# An antibody against the basic face of a DUF304 protein

This site on a DUF304 domain-containing protein from Bifidobacterium posed a mixed chemical problem. Flexible lysines and arginines surrounded a few strands bearing a tryptophan, a methionine and several small polar residues. An antibody had to cover that nonpolar surface while compensating the charged and polar groups it stripped of water.

Target sequence: MNDQPLMDAGDIRLYANRVEMDSGFIFRKTNVYYYSDFYSINISGRWLTIKKSAMKNAVMLQFRNKKQAQEALSIINAHKV

Starting antibody Fv: VH: EVQLQQSGPGLVKPSQTLSLTCAISGDSVSSDDNAWNWIRQSPSRGLEWLGRTYYLGTWNNDYAVSVKSRITINPDTSKNQFSLQLNSVTPEDTAVYYCARKPEGLDPDTEIFGFDVWGQGTMVTVSS VL: QAVVTQPASVSGSPGQSITISCTGTSSDIEYIQLVSWYQQHPGKAPKLIIYEDSKRPSGISYRFSGSKSGNTASLTISGLQAEDEANYYCSSFQAEWSFGGGTKVTVL

Predicted starting complex, target first:
Amino acid sequence: MNDQPLMDAGDIRLYANRVEMDSGFIFRKTNVYYYSDFYSINISGRWLTIKKSAMKNAVMLQFRNKKQAQEALSIINAHKV
Amino acid sequence: EVQLQQSGPGLVKPSQTLSLTCAISGDSVSSDDNAWNWIRQSPSRGLEWLGRTYYLGTWNNDYAVSVKSRITINPDTSKNQFSLQLNSVTPEDTAVYYCARKPEGLDPDTEIFGFDVWGQGTMVTVSS
Amino acid sequence: QAVVTQPASVSGSPGQSITISCTGTSSDIEYIQLVSWYQQHPGKAPKLIIYEDSKRPSGISYRFSGSKSGNTASLTISGLQAEDEANYYCSSFQAEWSFGGGTKVTVL
């Protein structure tokens, strides 16, 4: 499948195998986080947290609200191998 | 104004189940804008998050890894309360137990990334 | 294992400013974020004084301010008063909610 997002939340887009997150204001960057690299994914409020290892701080993904964060979590859990 | 009132026994024998209840006033346990948490405090371990329950389309529970095999947190919508059950307690479970609210940001303007309302605390001693 | 660490104690004289640090235990690629701070007087429940690194809840004195630089969050208490003598805890969320070991503030 060519890469169309399963969920498009603007700066955060979920694909079948990864999350892409745009960051920065003037100098925009796209960060890519593959589900196969996740040690854990967790939710609090409108934020998802991704840990790549037990010893590293989480990458934090901000969604518009709690519902959107929960929807994203469900998509990731359904596609995480 | 939201208030949390705790109740439950302060002495539990080893191997038994610790049971506490947190009554909510000024809000609903089934409000989808809050998560309802249990946190404990002891001299040896400090403040320790145990778990939470919250409603968003369905009831959700998350538990700290250290207690996940022994803990249950249940809402009671008819009494507007939520409970803590911790099975198979040992003296290491001796602590002051708190319930606490975490606003979840169903409306992002109301999100507070922290515990803004706490119960009064219940000292639980695990001893024979 | 603690996600964040704090000094055990900090002291200051009335009217002075003091700062309490809260440092993430890992700093390779990502820093701690959305740190909250709690004040606890003896025999009382913790009280939220700062959330999301620097925001003050309604009713919290402007003497309390929070900041973050890299992997270290800081709580500053200006115009130190006797009532500020308490334990102070930072917290963050990674996989679970975690609290620092606490800092006892003594007003000399």

All structures and binding effects described here were computed, and none was measured. Numbering runs sequentially along each chain, with no antibody scheme applied. Antibody residues are marked heavy or light, and unmarked residues belong to the target. Each candidate was built from and compared with the reference, the best design up to that point.

## The strand face and its light-chain rim

The first candidate carried light Phe93→Leu, in CDR-L3, where the ring lay across Asn42, Ile43, Ser44 and Thr49. Predicted affinity decreased sharply. The complex could not be modelled reliably, but a smaller, branched leucine would plausibly cover this stretch less well than a flat ring.

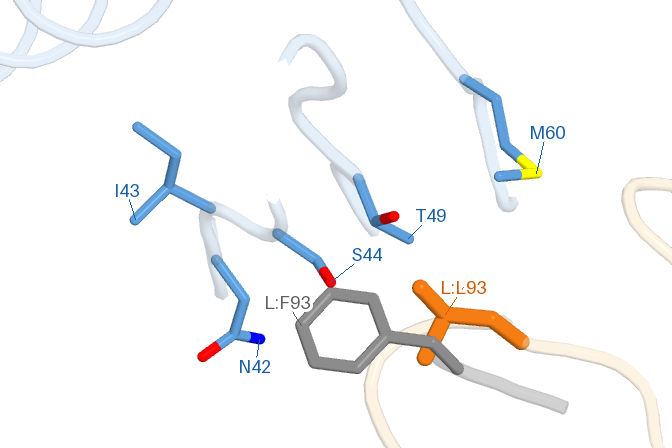
Light Phe93→Leu near Asn42, Ile43, Ser44 and Thr49, with the old side chain in gray, the new one in orange and target residues in blue. Dashes in these pictures mark polar contacts in a single prediction; only those that persist from model to model count as bonds in the text.

Heavy Arg52→Lys changed a CDR-H2 residue that hydrogen-bonded to the backbone of Ile43. The mutation was predicted to be deleterious. Lysine only grazed Ile43 and Ser44, and although some packing appeared elsewhere, heavy Glu104 lost its salt bridge to Lys66. Since the charge was conserved, the reach and hydrogen-bonding geometry of arginine were probably what mattered.

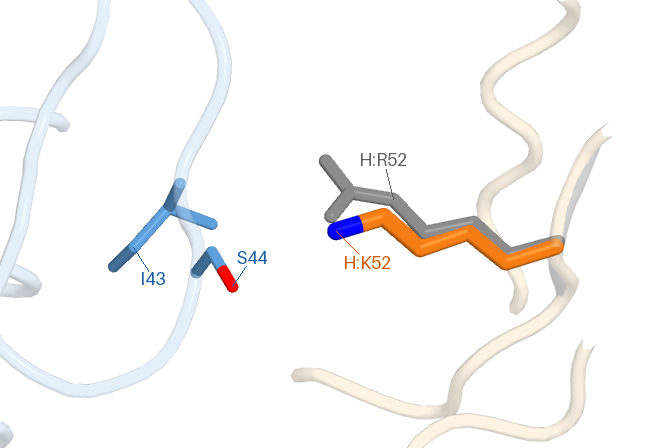
Heavy Arg52→Lys beside Ile43 and Ser44, with the old antibody superimposed on the new pose.

In CDR-L1, light Leu34→Ile rearranged a side chain that rested against Trp47 and Met60. Predicted affinity decreased, and no dependable pose emerged. The two isomers are similarly hydrophobic, which suggested that moving the branch toward the backbone spoiled the fit or the loop conformation.

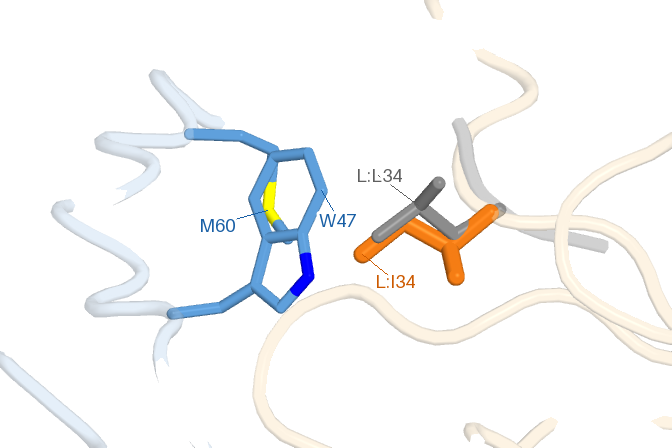
Light Leu34→Ile with Trp47 and Met60.

Light Ser26→Thr/Tyr31→His altered the same loop. The serine contacted Lys56 and made hydrogen bonds with Met55 and Asn57, while the tyrosine only brushed Asn57 and Ala58. Predicted affinity increased, and both mutations entered the reference. Neither new side chain made much contact, but light Asp28 now packed against Lys56. The loop may have settled more favorably, although the contacts did not clearly explain the gain and neither mutation could be credited alone.

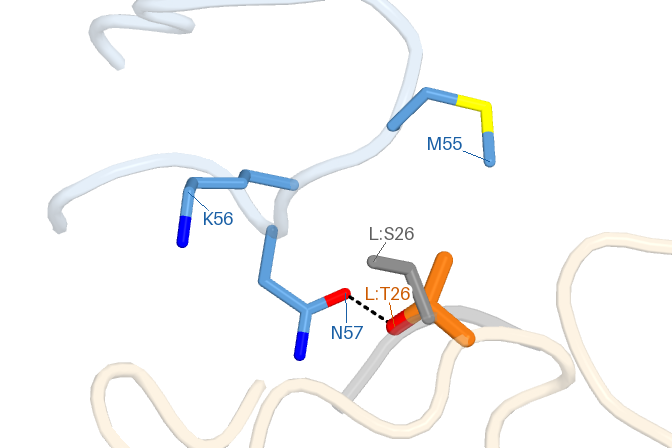
Light Ser26→Thr with Met55, Lys56 and Asn57.

Light Ala95→Ile enlarged a CDR-L3 residue that had only glancing contact with Ser40 and Asn42. This was predicted to be strongly deleterious. With no trustworthy model the cause remained uncertain, but sparse contact need not mean spare room, and a bulky β-branched residue may have crowded the loop.

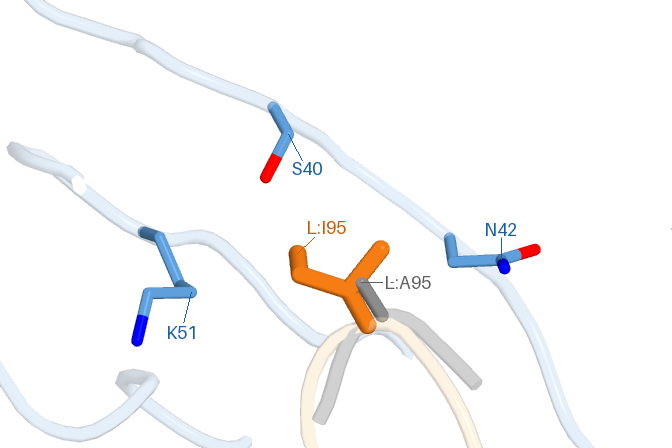
Light Ala95→Ile near Ser40, Asn42 and Lys51.

## The helix and the flanking loops

The next candidate combined heavy Leu56→Val/light Asp28→Glu. The leucine lay against Lys66 and Gln70 on the target helix, and the aspartate packed against Lys56 and hydrogen-bonded to the Asn57 backbone. A large decrease in predicted affinity followed. Valine retained only Gln70, glutamate scarcely reached its partners, and light Gln94 lost a hydrogen bond to Asn57. Both edges of the interface seemed to loosen, and either could have been responsible.

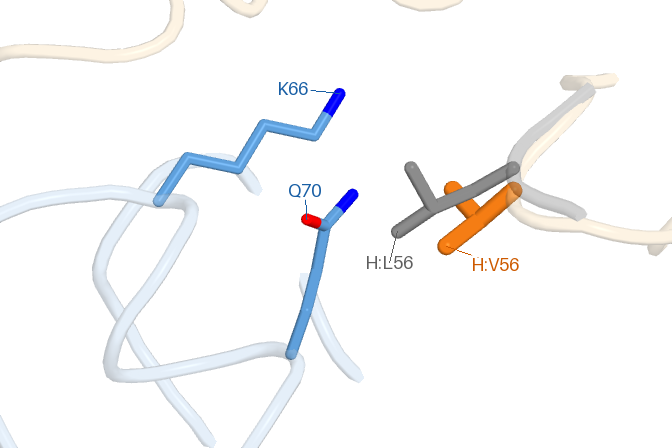
Heavy Leu56→Val beside Lys66 and Gln70, with the old antibody superimposed on the new pose.

Heavy Leu106→Phe/Phe113→Trp added bulk to CDR-H3, where the leucine touched Lys67 and the phenylalanine touched Trp47. The pair was predicted to be highly deleterious, and the antibody could not be placed with confidence. One or both larger rings may have exceeded the available space.

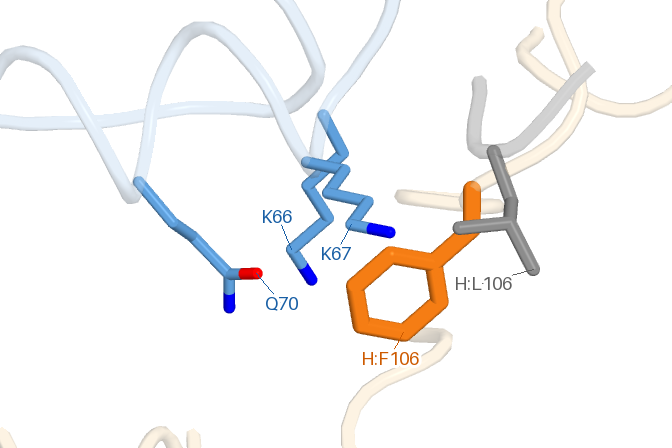
Heavy Leu106→Phe with Lys66, Lys67 and Gln70.

Light Gln94→Lys replaced a CDR-L3 residue whose backbone bonded to Thr49. Its side chain hydrogen-bonded to Lys51, Asn57 and the Ala58 backbone, and also packed against the latter two residues. Predicted affinity decreased steeply, leaving no reliable structure to inspect. An amide both donates and accepts hydrogen bonds, whereas lysine only donates, and its charge would probably have been unwelcome beside Lys51.

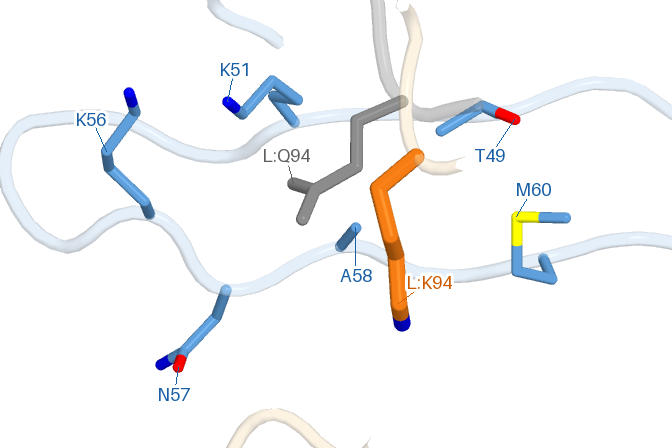
Light Gln94→Lys among Thr49, Lys51, Asn57 and Ala58.

Heavy Glu104→Lys/light Leu34→Ala paired a charge reversal with a truncation. The glutamate bonded to the Gly45 backbone and formed a salt bridge with Lys66, while the leucine covered Trp47 and Met60. Together the mutations were predicted to be strongly deleterious. No convincing pose was found. Repulsion from Lys66 and lost hydrophobic packing were both reasonable explanations, which this candidate could not separate.

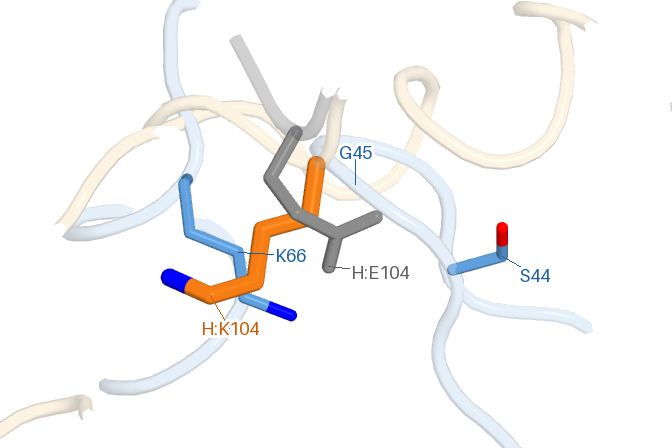
Heavy Glu104→Lys near Ser44, Gly45 and Lys66, with the candidate superimposed on the reference pose.

Heavy Tyr54→Gly removed a CDR-H2 ring that leaned on Lys66. Predicted affinity decreased. Glycine made no persistent contact and the antibody shifted, gaining some contacts but losing others, including the backbone hydrogen bond between heavy Gly105 and Lys66 and the packing of light Leu34 on Met60. Changes so far apart suggested that the tyrosine had helped set the overall orientation.

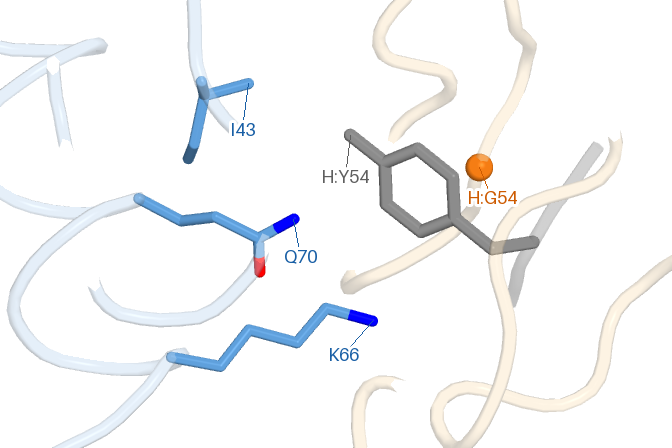
Heavy Tyr54→Gly with Ile43, Lys66 and Gln70.

Light Gln94→Ser put a short, neutral side chain in place of the amide that engaged Lys51, Asn57 and Ala58. The predicted loss of affinity was large. Only the backbone hydrogen bond to Thr49 survived. Taken with the lysine result, this implied that the position needed both the length and the amide of glutamine.

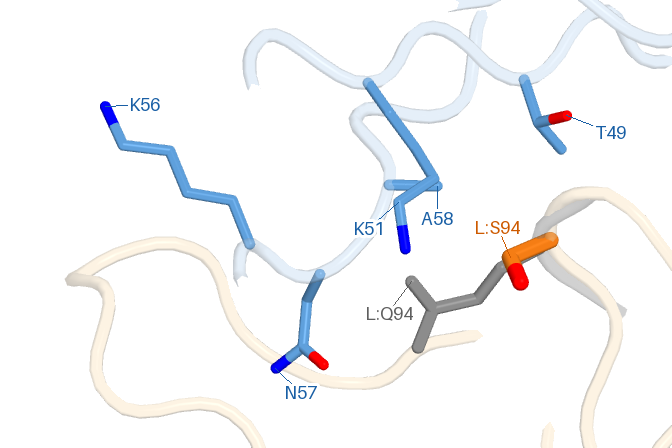
Light Gln94→Ser among Thr49, Lys51, Asn57 and Ala58.

## CDR-H3 and CDR-L1 around Arg46 and Trp47

Heavy Gly105→Ala/Glu111→Tyr changed two CDR-H3 residues. The glycine shared a backbone hydrogen bond with Lys66, and the glutamate held Arg46 through packing, a salt bridge and a bond to its backbone. Predicted affinity decreased greatly, and the binding mode could not be resolved. Tyrosine could not supply the salt bridge, and the added methyl of alanine might have strained the loop, but their shares were unknown.

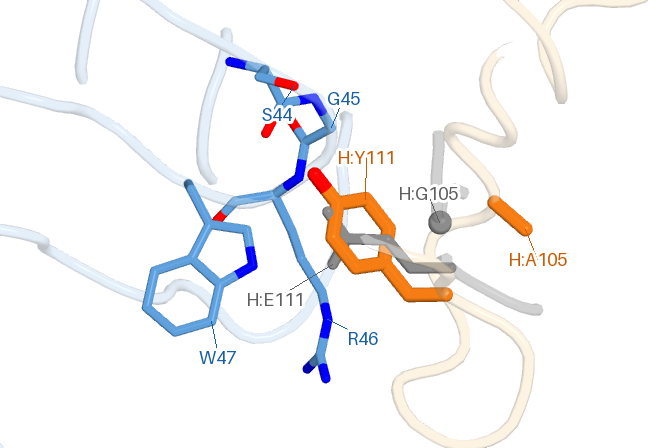
Heavy Gly105→Ala/Glu111→Tyr near Gly45, Arg46 and Trp47, with the candidate superimposed on the reference pose.

In heavy Phe113→Tyr/light Thr26→Lys, the original ring sat against Trp47 and the threonine lightly touched Met55 and Asn57. The combination was predicted to be severely deleterious and gave no credible pose. Burying a hydroxyl at a nonpolar contact could have been costly, as could adding a positive charge near Lys56.

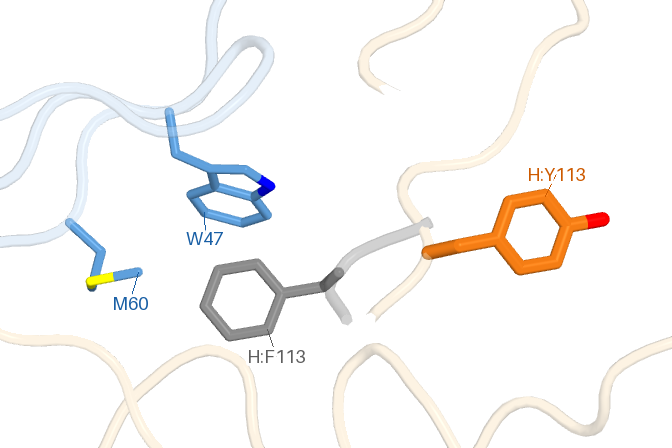
Heavy Phe113→Tyr beside Trp47 and Met60, with the candidate superimposed on the reference pose.

Heavy Glu111→Asp shortened the acidic partner of Arg46 by one methylene. Predicted affinity increased substantially, and this candidate became the reference. Aspartate kept the salt bridge and the bond to the Arg46 backbone, added a hydrogen bond from its own backbone to Arg46, and packed against Gly45. Heavy Asp32 and heavy Glu104 gained backbone hydrogen bonds to Lys66, and heavy Leu106 reached Asn65, although some packing on Lys66 was lost. The shorter side chain probably drew CDR-H3 closer while preserving the charge pair.

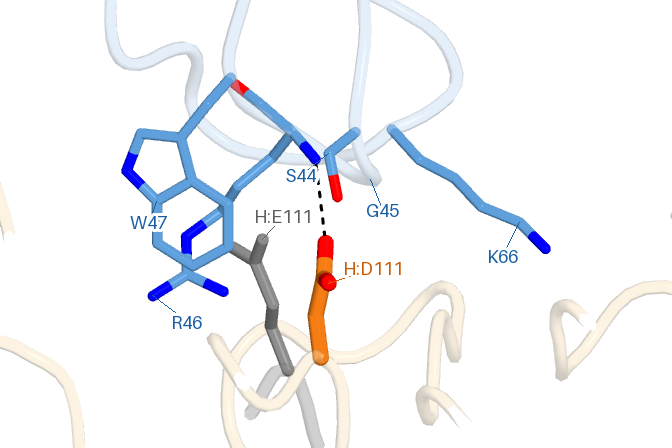
Heavy Glu111→Asp with Gly45, Arg46, Trp47 and Lys66.

Light Ile32→Thr introduced a hydroxyl at a CDR-L1 position that only skimmed Asn57. It was predicted to be neutral and was not carried forward. Threonine remained marginal, just touching Asn57 and Met60. Light Asp28 and light His31 gained contacts while heavy Asp111 lost its salt bridge to Arg46, so gains and losses may have cancelled.

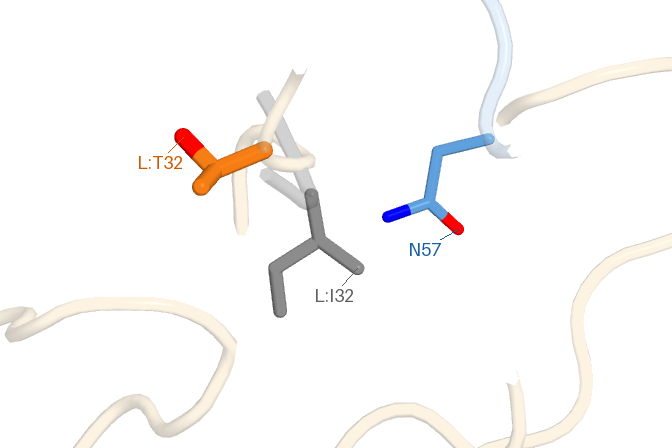
Light Ile32→Thr beside Asn57.

Heavy Glu104→Asp/light Leu34→Ile joined two conservative mutations. In this reference the glutamate engaged Gly45 and bonded through its backbone to Lys66, and the leucine still lay on Trp47 and Met60. Predicted affinity decreased sharply. Both new residues kept those contacts, although heavy Pro108 lost a backbone hydrogen bond to Arg46 and light Asp28 came away from Lys56. The local contacts did not explain so large an effect. The isoleucine had been unfavorable alone in the starting design, so the aspartate could not be assigned the blame.

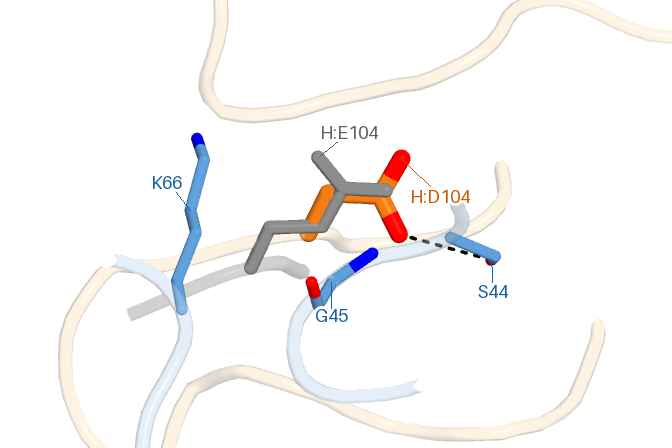
Heavy Glu104→Asp with Ser44, Gly45 and Lys66.

## The interface as a whole

The best design carried heavy Glu111→Asp/light Ser26→Thr/light Tyr31→His. Its predicted affinity was far above that of the starting antibody, and its interface was modelled with moderate confidence.

Final antibody Fv: VH: EVQLQQSGPGLVKPSQTLSLTCAISGDSVSSDDNAWNWIRQSPSRGLEWLGRTYYLGTWNNDYAVSVKSRITINPDTSKNQFSLQLNSVTPEDTAVYYCARKPEGLDPDTDIFGFDVWGQGTMVTVSS VL: QAVVTQPASVSGSPGQSITISCTGTTSDIEHIQLVSWYQQHPGKAPKLIIYEDSKRPSGISYRFSGSKSGNTASLTISGLQAEDEANYYCSSFQAEWSFGGGTKVTVL

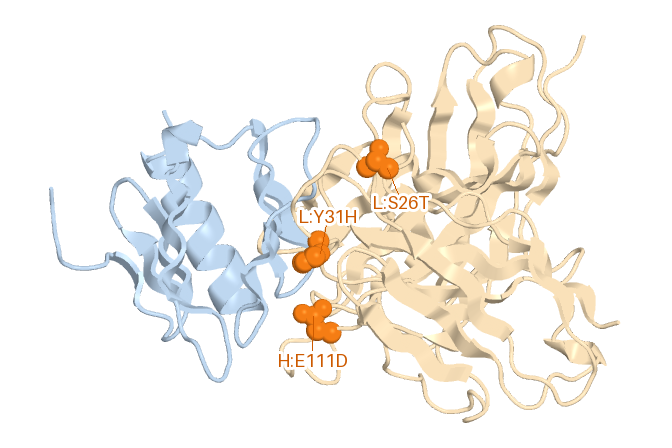
The final complex, with the target in pale blue, the antibody in pale orange and the side chains that differ from the start as orange spheres.

The predictions favored an acidic heavy-chain surface facing Gly45, Arg46 and Lys66. The clearest preference was for a short carboxylate at heavy 111, alongside the retained heavy Glu104 and heavy Asp32. On the strands they favored closely fitted nonpolar side chains: an aromatic ring at light 93 and leucine at light 34. Heavy Phe113 shared the Trp47 and Met60 patch, although it was only ever mutated together with another residue.

The preferred polar anchors were glutamine at light 94, spanning Lys51, Asn57 and Ala58, and arginine at heavy 52, reaching the Ile43 backbone. Tyrosine was favored over glycine at heavy 54. Room for variation appeared mainly on the CDR-L1 rim, at light 26, 31 and 32.

The predictions argued against shortening the anchors or adding bulk at light 95. With less certainty, since most of those mutations came in pairs, they also disfavored new lysines facing this basic surface and larger side chains in CDR-H3. Even conservative mutations moved predicted affinity in both directions, so length and branching needed as much attention as charge.